User: A tryptophan sits among the helix residues at this site on the target, a nuclear transport factor 2 family protein from a Chloroflexota bacterium. The binder is a nanobody.

Target sequence: MPTDEELITSVVRDYYEGWYDADTDRMERALHADLVKRSSARDQGATLSFITKQQMVEYTGKGEGKEDGADRALDIDIQDLSGSIASVTVRTPVYDEYLHLVRTPDGWKIANALFRPLRTG

Starting nanobody: EVQLVESGGGLVQAGGSLRLSCVASGISSLMPLMAWYRQPPGNERDWVATISNDNTDYADSVKGRFTVSRDNAKNTLYLQMNSLEPEDTATYYCWDELLNIWGQGTLVTVSS

Predicted starting complex, target first:
């Protein structure tokens, strides 16, 4: 029987690897239908983006995130697991992202995402 | 491959106007959050303006003079720069936040 930690990690991998591989099936199964994904740009303003599951699946299918190099590296760190919710930090060479996951009848799903691009050059 | 290409820079006298364009290729549409940055000669890259969905935000130094906008049908981000000052002299870059990619830059020189 896989642990909740193993299941959560698998969902996070579906999310990132789905993005990098343009794999809409993996992206679809990783995300809750009610996903709210936001980012905080490296600026002085208070503007946040708002990205839905439908948008992420669409962008994935168009290959917008395709990546085959070293920038695919993932450091997944489960910060807390409390019954049916979890908090996860993901670090890549180009992003930091904080995720909240929720257990549903269909498995663990990403419900919130807050990310920031890192300075890369 | 996704690329951003800025254009519209040039030499302009103080008080003048320019419109910069940033055209995205290799994607079907601009991503939700796009921004303009600038790098004055010999200095670090500074944030200028952000457009996110329907919201815009500006650095204090350009507020009221610059306007960021987008045309999704043309995959193009714009920066309208009015009442230009010599301090606006810089290489201007567009940035796509979701993809974390930068354009090559377009030079704006404002003479007094």
């Amino acid at each position: 029987m896989p642990t909740d930690e193993e299941l959560i990690t698998s969902v996070v991998r579906d999310y990132y690897e789905g993005w990098y591989d343009a794999d809409t099936d993996r992206m679809e199964r990783a995300l809750h239908a009610d996903l709210v994904k936001r980012s905080s740009a490296r600026d002085q303003g208070a503007t946040l983006s708002f990205i839905t599951k439908q948008q992420m699946v669409e962008y994935t299918g168009k290959g917008e995130g395709k990546e085959d190099g070293a920038d695919r590296a993932l450091d997944i760190d489960i910060q807390d697991l409390s019954g049916s919710i979890a908090s996860v930090t993901v670090r890549t060479p180009v992003y930091d992202e904080y995720l909240h996951l929720v257990r549903t009848p269909d498995g663990w799903k990403i419900a919130n995402a807050l990310f920031r691009p890192l300075r890369t050059g | 491959e996704v690329q951003l290409v800025e254009s519209g820079g040039g030499l302009v006298q103080a008080g003048g106007s320019l419109r910069l364009s940033c055209v995205a290729s290799g994607i079907s549409s601009l991503m939700p959050l796009m921004a303009w940055y600038r790098q004055p000669p010999g200095n670090e890259r500074d944030w200028v303006a952000t457009i996110s969905n329907d919201n815009t935000d500006y650095a204090d130094s350009v507020k009221g003079r610059f306007t960021v906008s987008r045309d999704n049908a043309k995959n193009t981000l714009y920066l309208q720069m009015n009442s230009l000052e010599p301090e606006d002299t810089a290489t201007y870059y567009c940035w796509d936040e979701l993809l974390n990619i930068w354009g090559q830059g377009t030079l704006v020189t404002v003479s007094s």

How does it sit?

Reply: All structures and outcomes here come from a prediction model, so real binding may differ. Numbering runs sequentially along each chain. The tryptophan is target W19, which meets binder L98 and L99 in CDR3. CDR1 lies by target I51, Y59 and E64, and CDR2 by target L48.

User: What does L98F+L99K do in the first round?

Reply: The calculation has no real preference, so the starting design remains the current lead. Binder F98 keeps target W19, I51 and F115 but trades Y59 for K37 and M56. Binder K99 leaves W19 and forms a salt bridge with target E64, while binder I27 and S28 lose their contacts. Gains and losses may cancel.

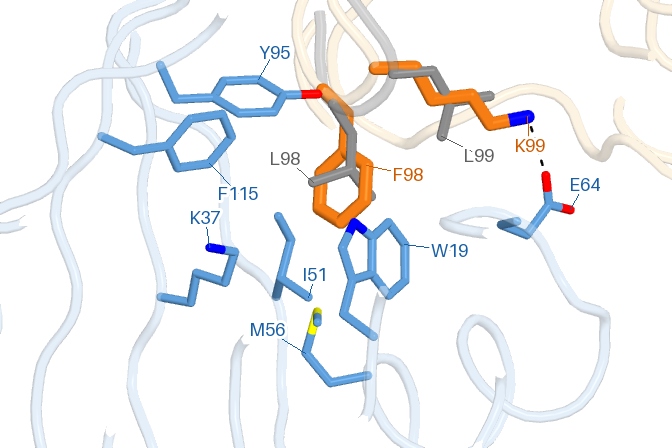
L98F+L99K near target W19, E64 and F115, with old side chains gray, new ones orange and target residues blue. Only one of the repeated predictions is pictured each time, with dashes for its possible hydrogen bonds; a bond that most other predictions lack is treated as absent in the text.

User: And T50E, in CDR2?

Reply: It is expected to make little difference and is not kept. Binder T50 has no lasting contact, whereas the glutamate pairs with the positive charge of target R42 and hydrogen bonds to T47. The cost of shedding water may offset these gains.

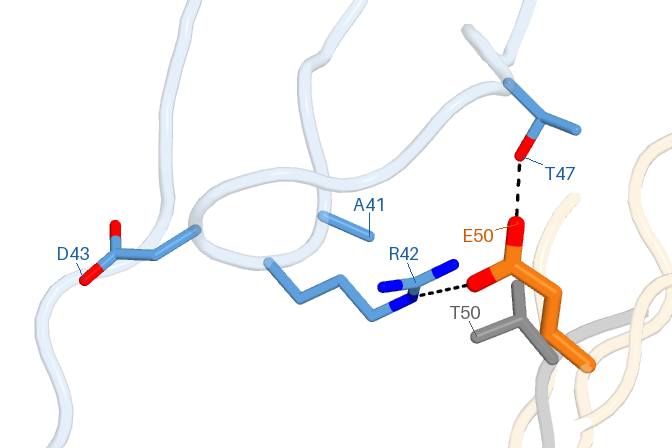
T50E beside target R42 and T47.

User: What about P32Q+T50N?

Reply: The pair is expected to help and becomes the current lead. In CDR1, binder P32 rests against target I51 and Y59, while Q32 only grazes Q55 and Y59. Binder N50 gains target A41, and binder L33, S52 and N53 settle against the strand spanning target S49 to I51, though some CDR1 contacts go. That reseating may explain the gain, but neither mutation can be credited alone.

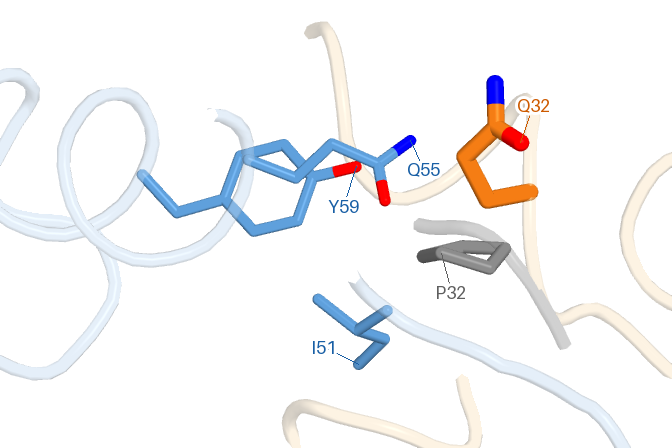
P32Q beside target I51, Q55 and Y59.

User: How does S52D fare?

Reply: The calculation disfavors it. Binder S52 lies against target S49, and with aspartate the model cannot place the nanobody reliably. A larger, charged group may fit poorly so near the strand.

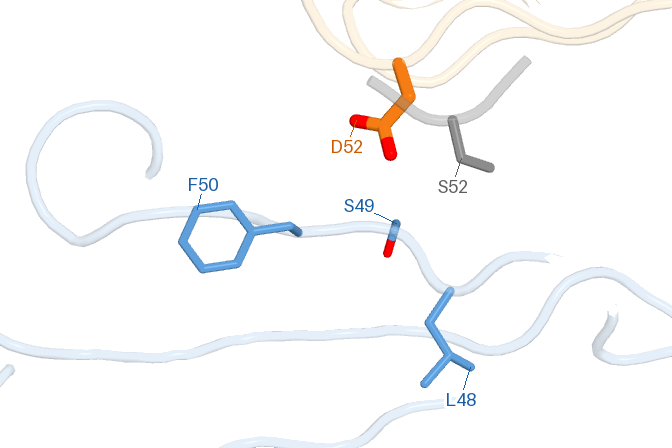
S52D beside target L48, S49 and F50.

User: And S29V+L99R?

Reply: These are expected to hurt badly. Binder S29 only brushes target Y59 and E64, but L99 lies against W19 and E64, and the mutant has no dependable pose. Losing leucine at the tryptophan could matter, although lysine is tolerated there in the first round, so the cause is unclear.

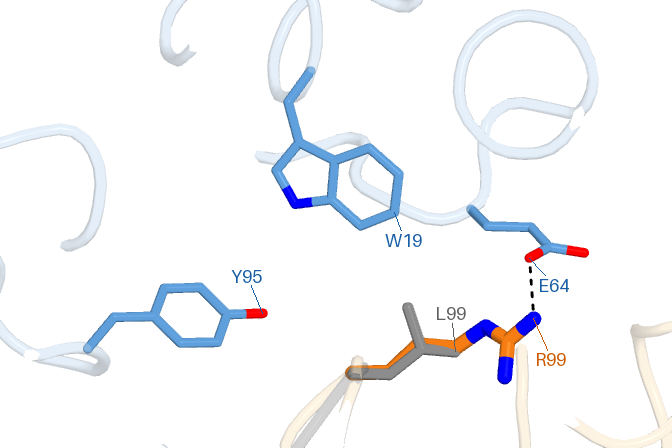
L99R near target W19, E64 and Y95.

User: What comes of S28G+S29N+L98I?

Reply: The set is disfavored, and its placement is uncertain. Glycine removes the hydroxyl that binder S28 offers target E64. Isoleucine branches closer to the backbone than L98 and may fit less well among target W19, I51, Y59 and F115. Neither effect can be separated from S29N.

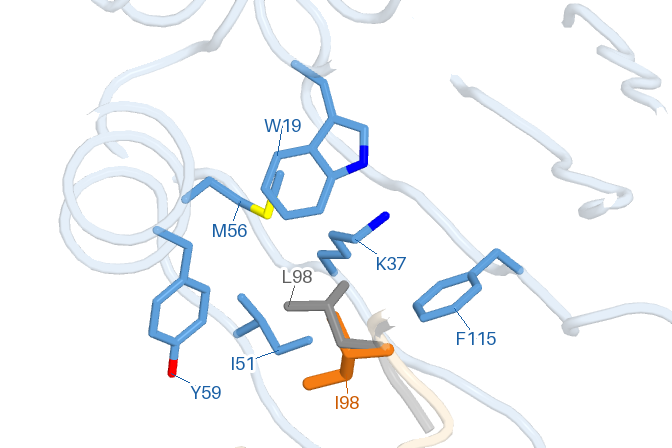
L98I among target W19, I51, Y59 and F115.

User: What about D57L alone?

Reply: It is expected to hurt. Binder D57 in CDR2 only skims target A46 and T47, yet the leucine variant yields no trustworthy complex. Such faint contacts do not explain the loss.

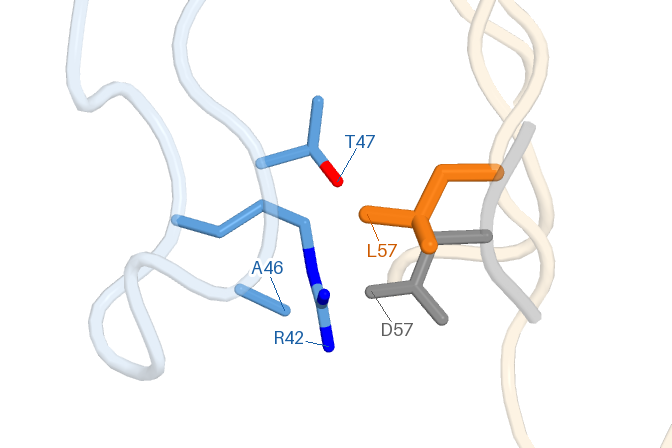
D57L near target R42, A46 and T47.

User: And S28M+S29P+N50E?

Reply: The calculation disfavors the combination and finds no clear docking position. Methionine cannot replace the hydrogen bond from binder S28 to target E64, proline constrains CDR1, and the N50 contact with target A41 is at stake. Glutamate at 50 is neutral in the starting design, which hints at the CDR1 mutations.

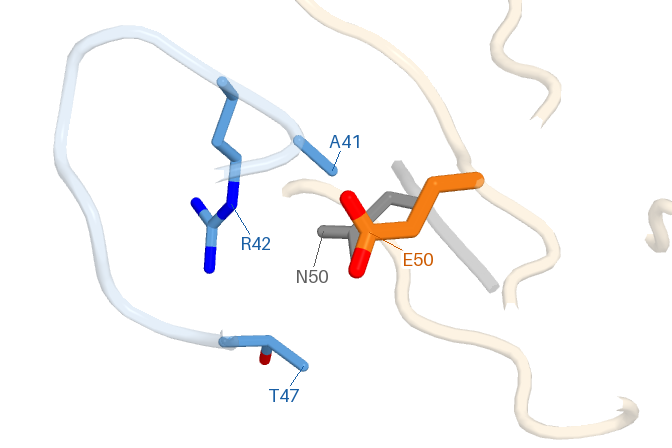
N50E near target A41, R42 and T47.

User: How does S28R+D57S+N100Y do?

Reply: It is strongly disfavored, with no reliable pose to inspect. In the current lead, binder N100 in CDR3 hydrogen bonds to the backbone of target V94 and L118, which a bulky tyrosine probably cannot copy. Binder S28 and D57 change too, so the blame is unassigned.

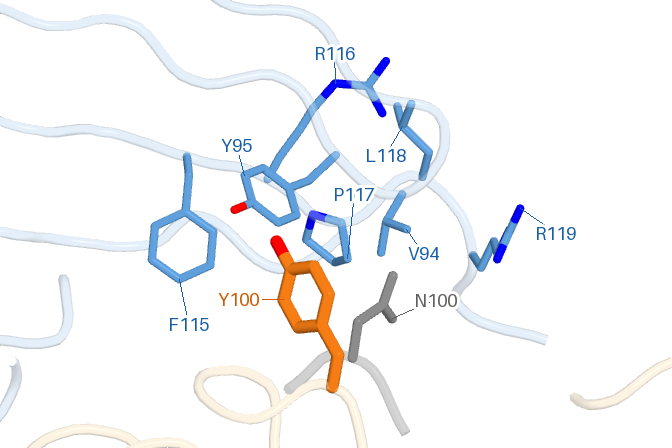
N100Y near target V94, P117 and L118.

User: What about S28R+L33V+E97G?

Reply: A large loss is expected, and the binding mode is unresolved. Binder E97 in CDR3 hydrogen bonds to target S39, S49 and the S40 backbone, and glycine has no side chain to do so. Valine shortens the reach of binder L33 toward target S49 and I51, while arginine replaces the serine at target E64. Any of these could contribute.

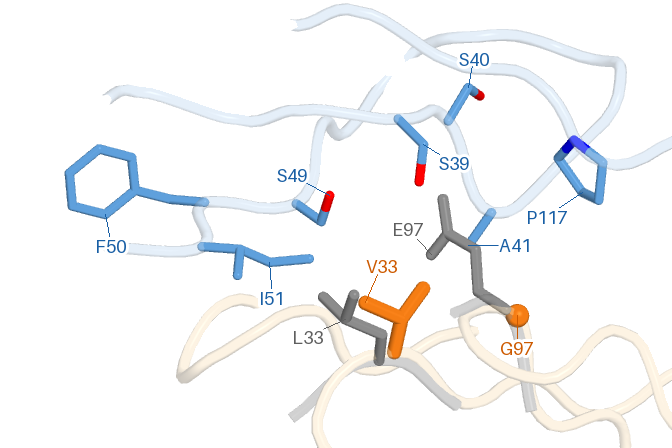
E97G+L33V near target S39, S40, S49 and I51.

User: And G26N+M31E+E97N?

Reply: This set is favored by the calculation and becomes the current lead. Binder N97 keeps the bonds to target S39 and S40, drops S49 and gains F115. N26 and E31, replacing residues with no stable contact, lightly touch target E64 and Q55/Y59 respectively. Binder Q32 gains target I51, while S52 and N53 lose strand contacts. A neutral amide may suit the spot beside F115, but N97 is not tested alone.

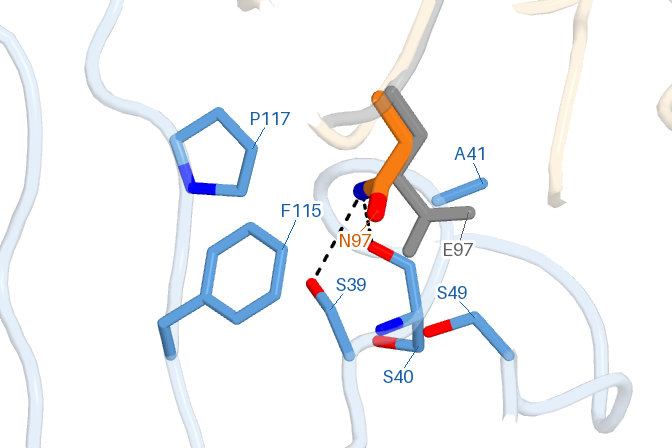
E97N near target S39, S40 and F115.

User: Does N55S change anything?

Reply: It is expected to be neutral, and the current lead stands. Either residue at this CDR2 position only brushes target T47, so little seems to be at stake.

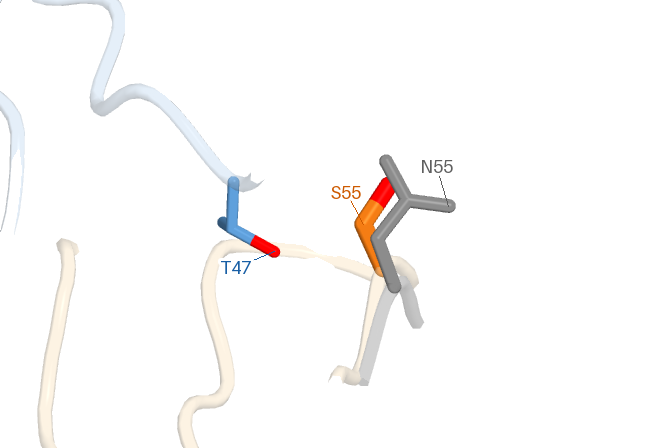
N55S beside target T47.

User: What about L98Y?

Reply: It is expected to hurt greatly. Binder L98 nestles among target W19, I51, Y59 and F115, and with tyrosine no convincing pose emerges. Phenylalanine is tolerated earlier, albeit with L99K in a different background, so the trouble may be burying the extra hydroxyl in a largely nonpolar pocket.

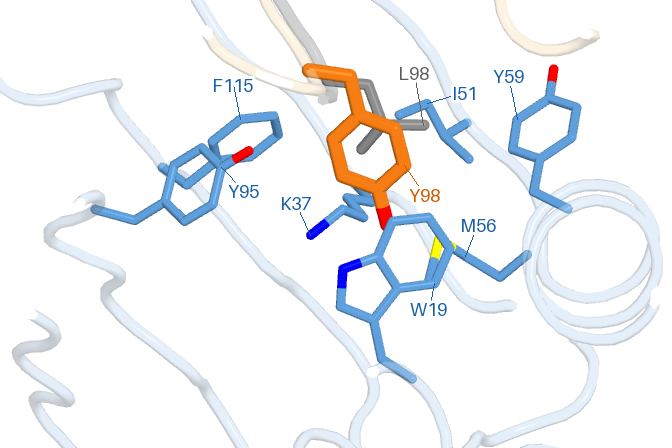
L98Y among target W19, I51, Y59 and F115.

User: And S28T+N97I+L98V?

Reply: The calculation heavily disfavors them and leaves the placement in doubt. Isoleucine cannot make the side-chain hydrogen bonds of binder N97 at target S39 and S40. Valine may underfill the pocket at 98, and threonine adds bulk where binder S28 meets target Y59 and E64. Their separate effects are unknown.

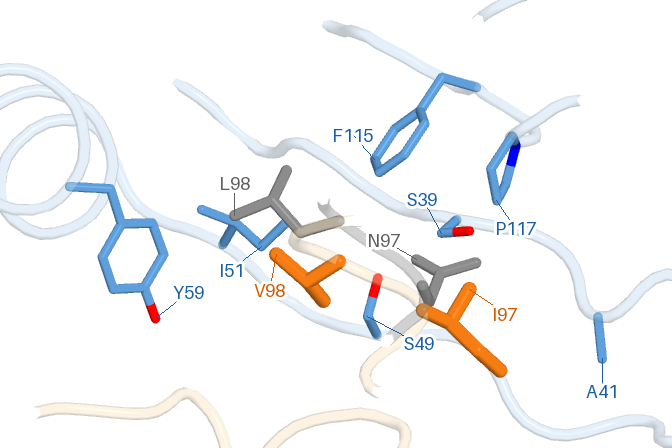
L98V+N97I near target S39, I51, Y59 and F115.

User: How does Q32I fare?

Reply: It is expected to help greatly and becomes the current lead. Like the glutamine, binder I32 lies against target I51 and Y59, though without the hydrogen bond to Y59. A branched hydrocarbon probably suits that nonpolar surface better. CDR2 also gains hydrogen bonds, from binder N50 and S52 to target T47 and from N53 to the target F50 backbone, while binder S29 and D57 lose contacts.

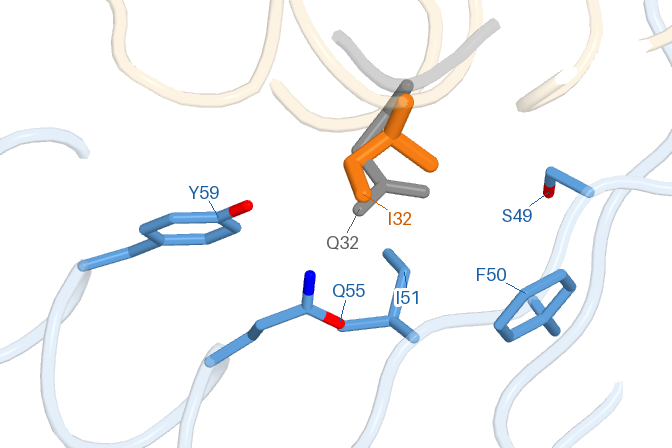
Q32I beside target I51 and Y59.

User: And I32A?

Reply: The calculation disfavors it. Binder A32 still reaches target I51 but loses Y59, and the new CDR2 hydrogen bonds disappear. Binder S29 regains target Y59 and E64, apparently without compensating. Size seems to matter here as well as nonpolar character.

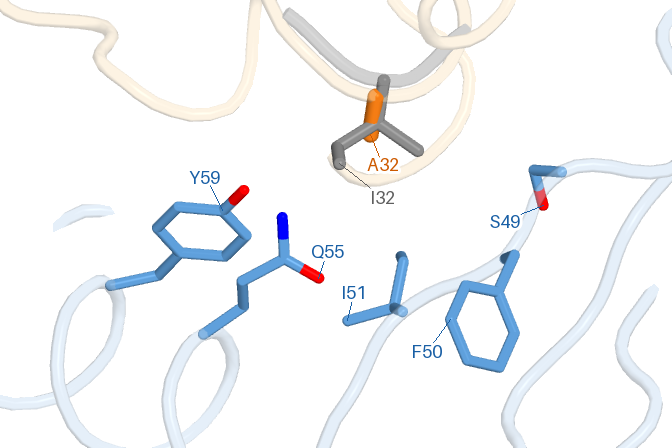
I32A beside target I51 and Y59.

User: Which design is best overall, and what does this target want?

Reply: The best carries G26N+M31E+P32I+T50N+E97N relative to the start. It is strongly favored over the starting design, and its predicted interface is confident.

Final nanobody: EVQLVESGGGLVQAGGSLRLSCVASNISSLEILMAWYRQPPGNERDWVANISNDNTDYADSVKGRFTVSRDNAKNTLYLQMNSLEPEDTATYYCWDNLLNIWGQGTLVTVSS

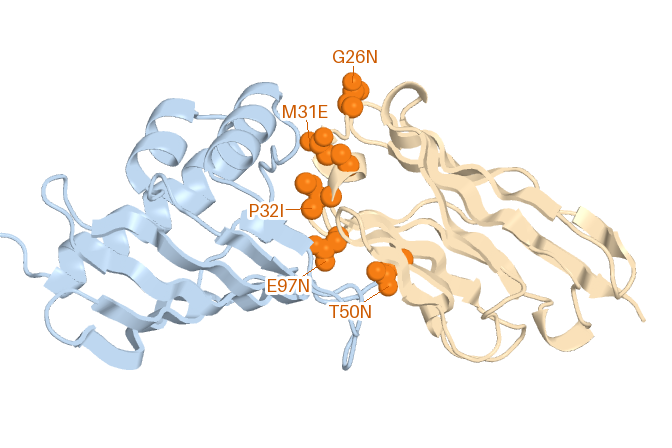
The final complex, with the target pale blue, the binder pale orange and side chains that differ from the start as orange spheres.

The predictions favor a nonpolar center, with leucine at binder 98 among target W19, I51, M56, Y59 and F115, and leucine at 99 against W19. Isoleucine at binder 32, covering target I51 and Y59, gives the clearest gain from a single mutation, and L33 lies against target A41 and S49.

Around that center, the favored design uses compact polar side chains: binder S28 at target K62 and E64, N97 at S39 and S40, N100 at the V94 and L118 backbone, and N50 and S52 at T47. Most of these are tested only in combination, so their individual roles are less certain.

The predictions argue against tyrosine at binder 98, alanine at 32, aspartate at 52 and leucine at 57. Variants that add salt bridges to target R42 or E64 bring no expected gain, so the better prospect is a close nonpolar fit bordered by hydrogen bonds.